User: The target is the putative chemotaxis protein CheW from Hoeflea, possibly just one domain of it: MRISDNDMLELIAFTLGDQEFCVEVISVREIRSWTPATILPHSPDHVRGVINLRGVVMPIMDLSLRLGMAASEPTQEHVIIVTRIGEQTIGLLVDSVSDIFTVATASIQPAPDVSRSVDRELIRGMIPMDDRMICFVELHALFETLESEAA
The starting binder is this nanobody: QVQLQESGGGLVQAGGSLTLSCAVSGLTSSKYVIGWFRQAPGKEREFVAAISWSVGLTYYTDSVKGRFTISRDNAKNTVFLQMNSLKPEDTAVYYCAALRLGPRINPMRRGNYAYWGQGTQVTVSS

Backbone model:
Amino acid sequence: MRISDNDMLELIAFTLGDQEFCVEVISVREIRSWTPATILPHSPDHVRGVINLRGVVMPIMDLSLRLGMAASEPTQEHVIIVTRIGEQTIGLLVDSVSDIFTVATASIQPAPDVSRSVDRELIRGMIPMDDRMICFVELHALFETLESEAA
Amino acid sequence: QVQLQESGGGLVQAGGSLTLSCAVSGLTSSKYVIGWFRQAPGKEREFVAAISWSVGLTYYTDSVKGRFTISRDNAKNTVFLQMNSLKPEDTAVYYCAALRLGPRINPMRRGNYAYWGQGTQVTVSS
């Protein structure tokens, strides 16, 4: 529903390898440096474990691996973007924060149907910026697939 | 050129409150994050809190979350750090710092901040 949507979106951009991705700022609760997670048995490969976030157990997703890219090798330089949809909270492990910006909703273009390494439902669109291309991740899809896998 | 000037430091009793201010000038865009770091004697400068200039997204280290609040007033070009429930462990020189967002930035990492104030001493007595 883009024609009747808000004209502007606030986005936070981050890196996975040499590529840039973004999510809506409204879904971000906080940003933290990487800390080792407690491994969960039988979890999906892209779930690195859980951490205790002030008394709440939060899964940490290796977003690079979830999007069909190489698994992360995290260090203290890596970032966890804590996201929330409804009552669910997921920490996204990313390489770095690269930008925080506002974009017109109309400037978001459909993702090209040329790559087999990226699950299409996880991508909301592409945002061209100067000589950069930022991939807009569909957080709702990330939460839905993780929830389904855990059941 | 970005310049930062801290104020508001002082001596306060444990359990008390103090507000630090950081006057910011020379921002050339909205792509800045303004942060507070602190350095206790004999320790490395550590991240405390930060706020994005454009949208006001805030970041906190765990030891201050719930006690400290960072805020900004873009009209006055000022960033504030409200410190409540102060502990002797909060005693340090507090520095205001700025980074310009770009590729491969972690806003909680000291090395990404290019501009620094001179610092203001906060002493929490027991």
How does it sit?

Advisor: All structures and binding changes here are computed, not measured in the lab. Numbering runs sequentially along each chain, without an antibody scheme.

CDR3 lies along the target's S96 to I100 strand, with backbone hydrogen bonds from G102 and I105. The binder's Y59 and M108 pack against target I31 on another strand. Salt bridges include binder K31 to target D99, D62 to target R32, and R109 to target E77.

User: I'm tempted to drop G102Q from the panel. Would that mean missing a better binder?

Advisor: No, drop it; predicted binding declines. G102 in CDR3 makes a backbone hydrogen bond with target S98, whereas the variant cannot be placed reliably. A side chain may crowd this close approach.

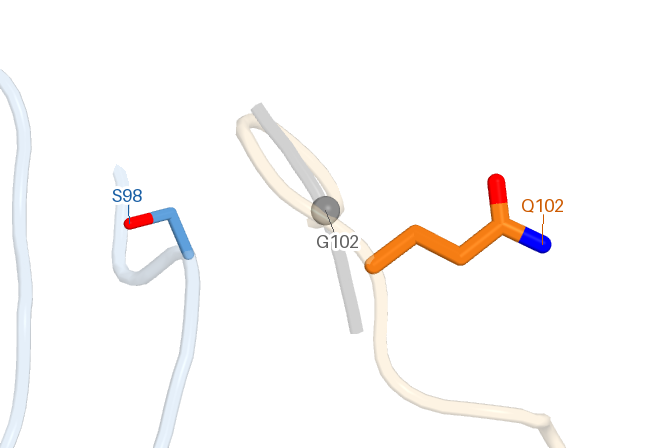
G102Q near target S98, with the old side chain gray, the new one orange and target residues blue. Here and below, any dashes link polar atoms that lie close in one sampled model; the description keeps to bonds found in a majority of the models.

User: Any binding benefit from M108F?

Advisor: Yes, a large predicted benefit. M108 in CDR3 rests on target I31 and R32; phenylalanine also reaches S33, V79 and V97. The broad ring probably fills this largely hydrophobic patch better. The pose shifts too: the binder's K65 loses its salt bridge to target E30, while T58 and Y60 gain backbone hydrogen bonds to target I31. This becomes the parent sequence.

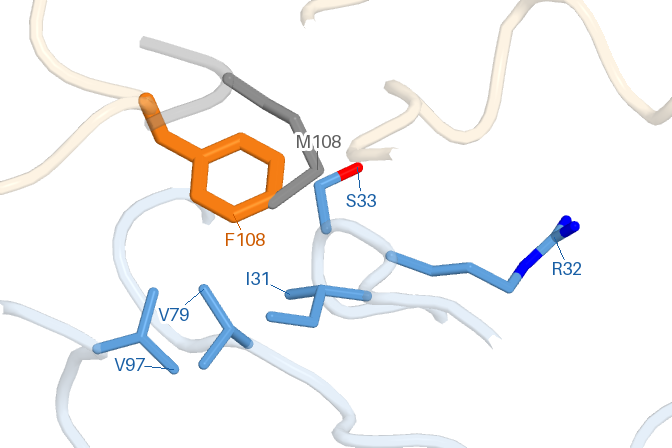
M108F with target I31, R32, S33, V79 and V97.

User: Imagine a version that differs from the parent sequence only by T58P. How would its affinity compare?

Advisor: Its predicted affinity is higher. This CDR2 position keeps its backbone hydrogen bond to target I31 and now packs on target E30, while the binder's L57 gains contact with target R29. Proline may hold the backbone in a shape suited to strand pairing. T58P is carried forward.

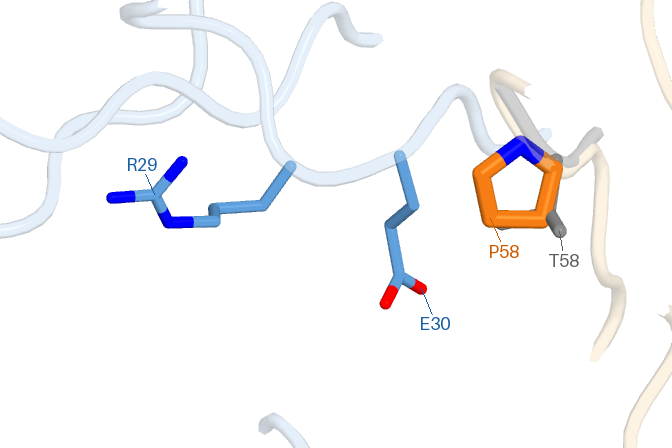
T58P beside target R29 and E30.

User: Is the Y59L variant going to bind worse?

Advisor: Yes, much worse in the prediction. Leucine at this CDR2 position still touches target I31, as tyrosine does, but the binder's L57 and P58 lose their packing on target E30. The ring may help support that stretch.

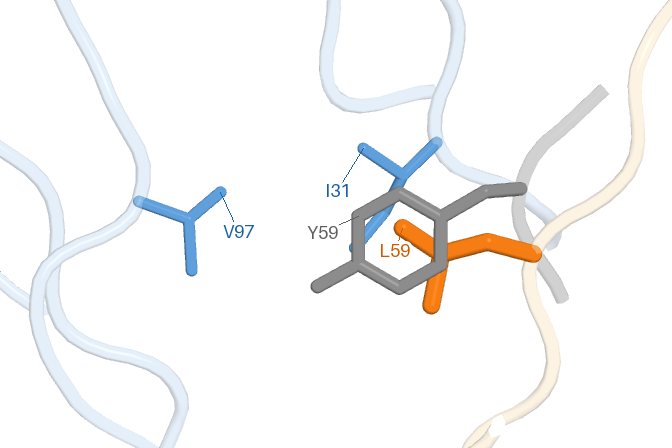
Y59L with target I31 and V97.

User: Is binding impaired by R109H?

Advisor: No, predicted binding is preserved. R109 in CDR3 forms a salt bridge with target E77; histidine hydrogen-bonds to it instead and keeps the packing. A full positive charge seems unnecessary here. With no clear gain, R109 stays.

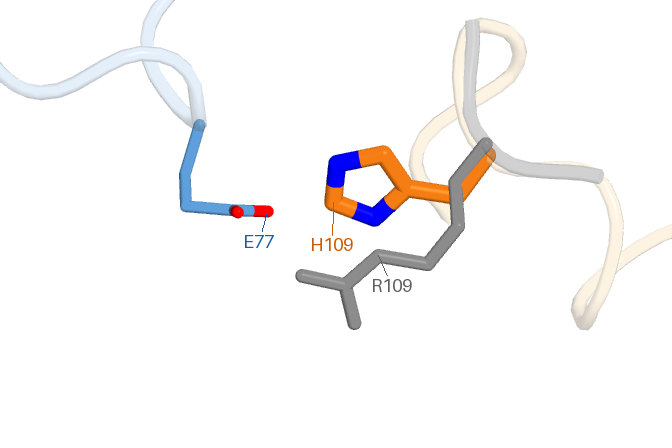
R109H beside target E77.

User: Would dropping Y59V mean missing a better binder?

Advisor: No, predicted binding falls sharply. Valine retains contact with target I31, but the binder's L57 leaves target R29 and E30, and F108 leaves target V79. As with leucine, a smaller side chain seems to loosen its neighbours.

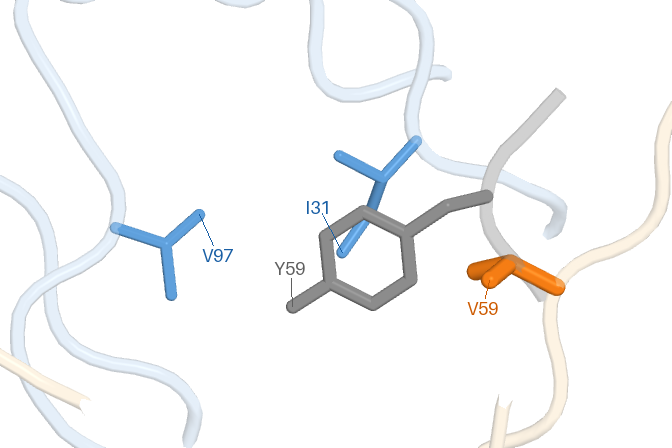
Y59V with target I31 and V97.

User: Any benefit from F108Y?

Advisor: No predicted benefit, and no harm. Tyrosine still packs on target I31, S33 and V79, and adds hydrogen bonds to the target backbone from I31 to S33. These may only repay the cost of taking a hydroxyl out of water. The parent sequence keeps F108.

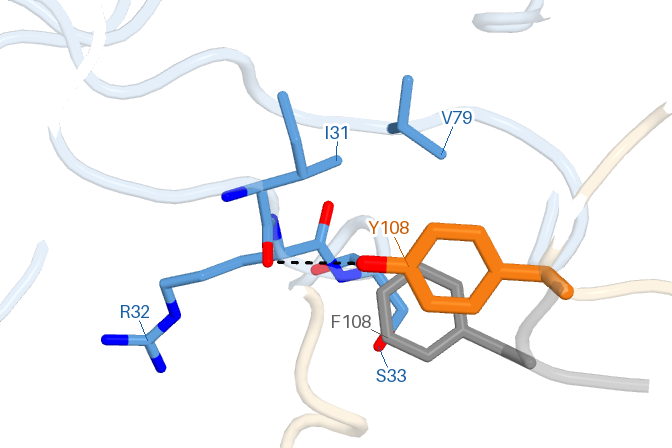
F108Y with target I31, R32, S33 and V79.

User: How would affinity compare with F108T as the only change?

Advisor: It is predicted to be far lower. Threonine hydrogen-bonds to target S33 but gives up the ring's packing, and the binder's Y60 loses its backbone bond to target I31. Together with methionine and tyrosine, this suggests that aromatic bulk matters more here than hydrogen bonding.

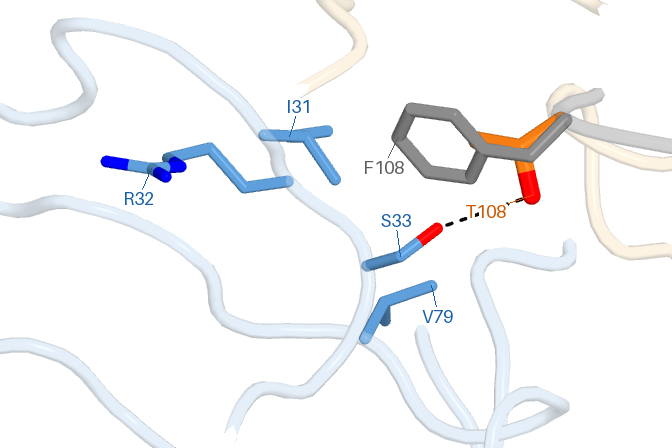
F108T with target I31, R32, S33 and V79.

User: Is the G102L variant going to bind worse?

Advisor: Yes, it is expected to. In the current pose, G102 only grazes target V97 and S98. Leucine just brushes S98, adding no real packing, and the binder's N106 loses its hydrogen bond to the backbone of target E77. The loop may need glycine's small size or backbone freedom.

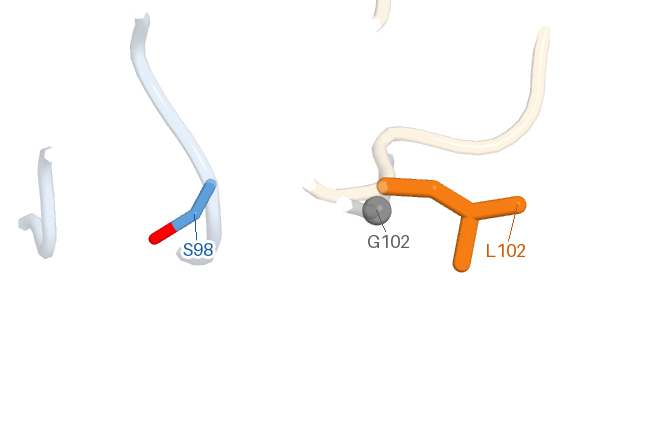
G102L near target S98.

User: Is binding impaired by P58I?

Advisor: Yes, the prediction is weaker binding. The backbone bond to target I31 survives, but the packing on target E30 goes, as does binder L57's contact with target R29. These are contacts that came with proline, so its ring shape probably counts for more than hydrophobicity.

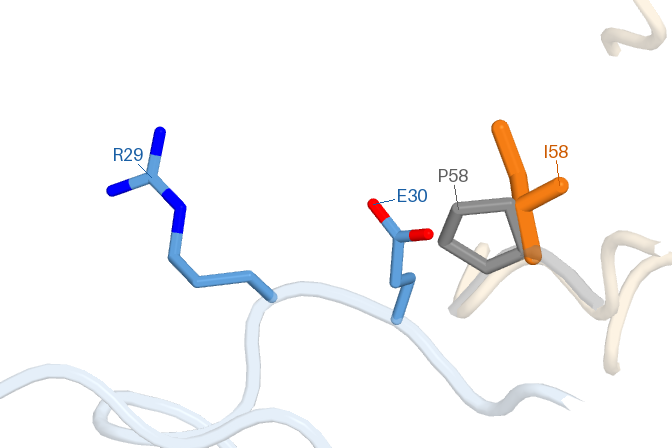
P58I beside target R29 and E30.

User: I'm tempted to drop G102T. Would I miss a better binder?

Advisor: No, modelled binding declines. Threonine skims target V97 and S98 just as glycine does, and the binder's N106 again loses its bond to target E77. Glutamine, leucine and threonine differ in size and polarity, which suggests the difficulty is having a side chain at all.

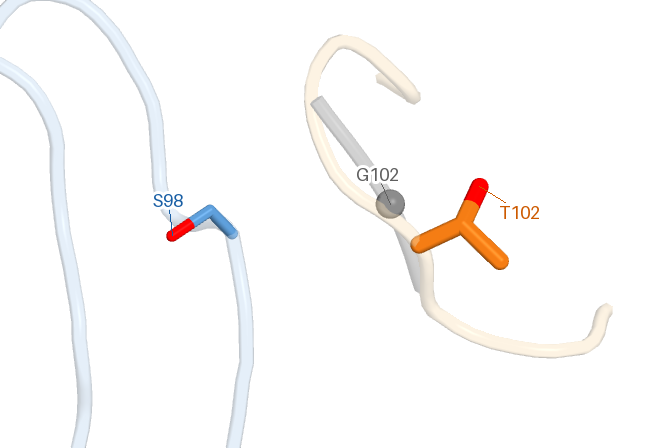
G102T near target S98.

User: Any binding benefit from V55T?

Advisor: Yes, a predicted benefit. V55 in CDR2 packs on target V25 and I100; the similarly sized but more polar threonine keeps only V25. Elsewhere, the binder's K31 gains a hydrogen bond to the backbone of target I100, D62 gains one to target S33, and P103 meets target R132, though other contacts lapse. The gain may be indirect, since threonine's own contacts don't explain it. V55T joins the parent sequence.

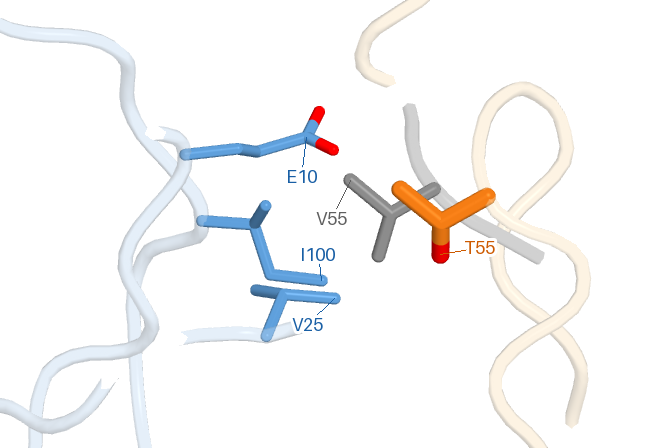
V55T with target E10, V25 and I100.

User: Imagine the parent sequence with only L57D. How would its affinity compare?

Advisor: Far lower, by prediction. L57 in CDR2 packs on target V28, E30 and I31, and the variant has no dependable pose. Aspartate would plausibly put a charge against hydrophobic side chains and near the acidic E30.

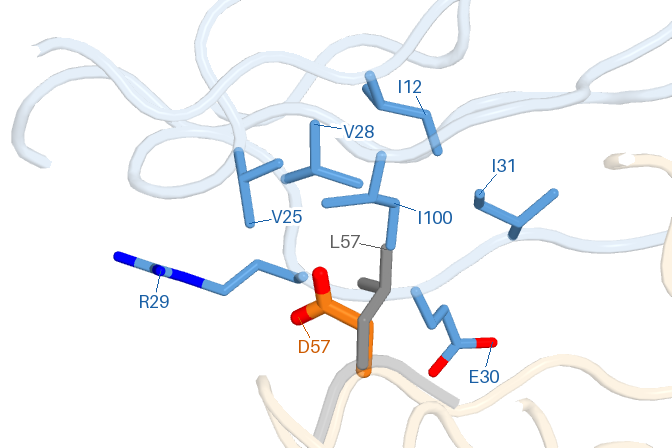
L57D laid onto the parent sequence's pose, with target I12, V25, V28 to I31, and I100.

User: Is the Y59I variant going to bind worse?

Advisor: Yes, predicted binding is much worse. Contact with target I31 persists, but the binder's K31 and D62 lose their hydrogen bonds to target I100 and S33. All the aliphatic replacements touch I31 yet fare badly, so that contact alone doesn't explain tyrosine's advantage. Its ring or hydroxyl may steady the surrounding interface.

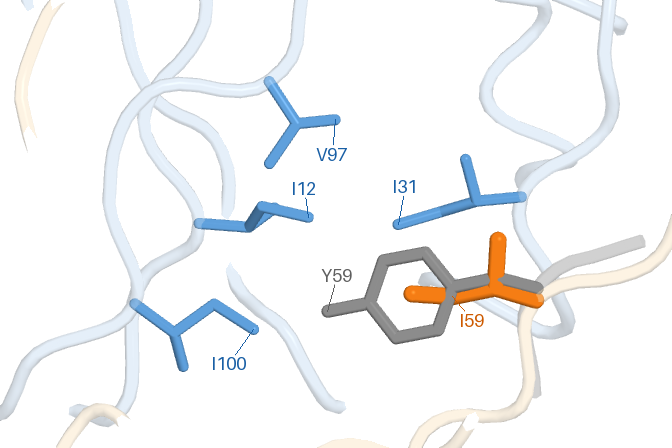
Y59I with target I12, I31, V97 and I100.

User: Is binding impaired by L57Y?

Advisor: Yes, severely in the prediction. Leucine's packing on target V28, E30 and I31 gives way to an uncertain pose. Tyrosine may be too bulky here; taken with aspartate, this suggests the site needs a nonpolar side chain of moderate size.

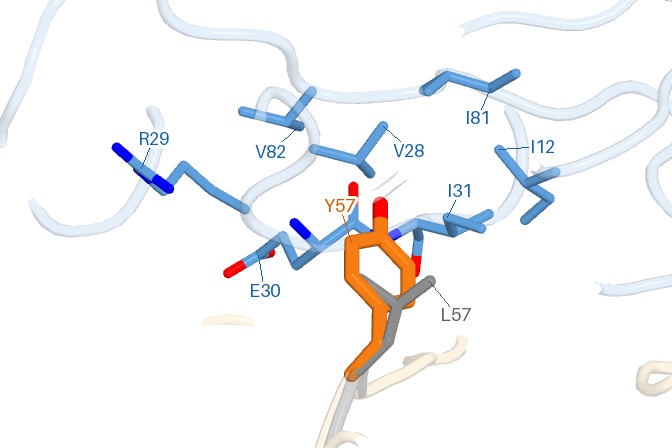
L57Y laid onto the parent sequence's pose, with target I12, V28 to I31, I81 and V82.

User: Which design comes out best overall?

Advisor: V55T+T58P+M108F, which has a confidently modelled interface and is predicted to bind far better than the start: QVQLQESGGGLVQAGGSLTLSCAVSGLTSSKYVIGWFRQAPGKEREFVAAISWSTGLPYYTDSVKGRFTISRDNAKNTVFLQMNSLKPEDTAVYYCAALRLGPRINPFRRGNYAYWGQGTQVTVSS

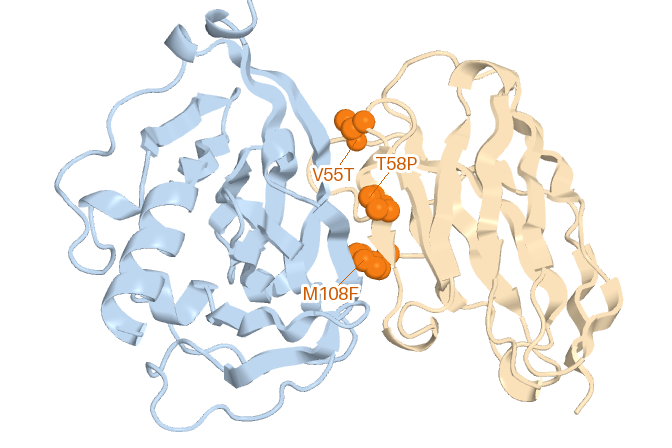
The final complex, target pale blue and binder pale orange, with changed side chains as orange spheres.

User: What does this target want from a binder?

Advisor: The predictions favor backbone pairing with the target's strand around I31, through binder P58 and Y60, with hydrophobic packing alongside. Binder position 108 suits an aromatic ring, phenylalanine or tyrosine, against target I31, S33 and V79. Position 57 favors leucine against target V28, E30 and I31, position 58 proline beside target E30, and position 59 tyrosine on target I31.

Threonine is preferred to valine at binder 55, and glycine is best kept at 102, while 109 accepts arginine or histidine. The binder's K31 and D62 keep salt bridges to target D99 and R32, though no variant tests them.

The predictions argue against a small polar residue at binder 108, aliphatic replacements at 59, a negative charge or bulky ring at 57, isoleucine at 58, and added side chains at 102.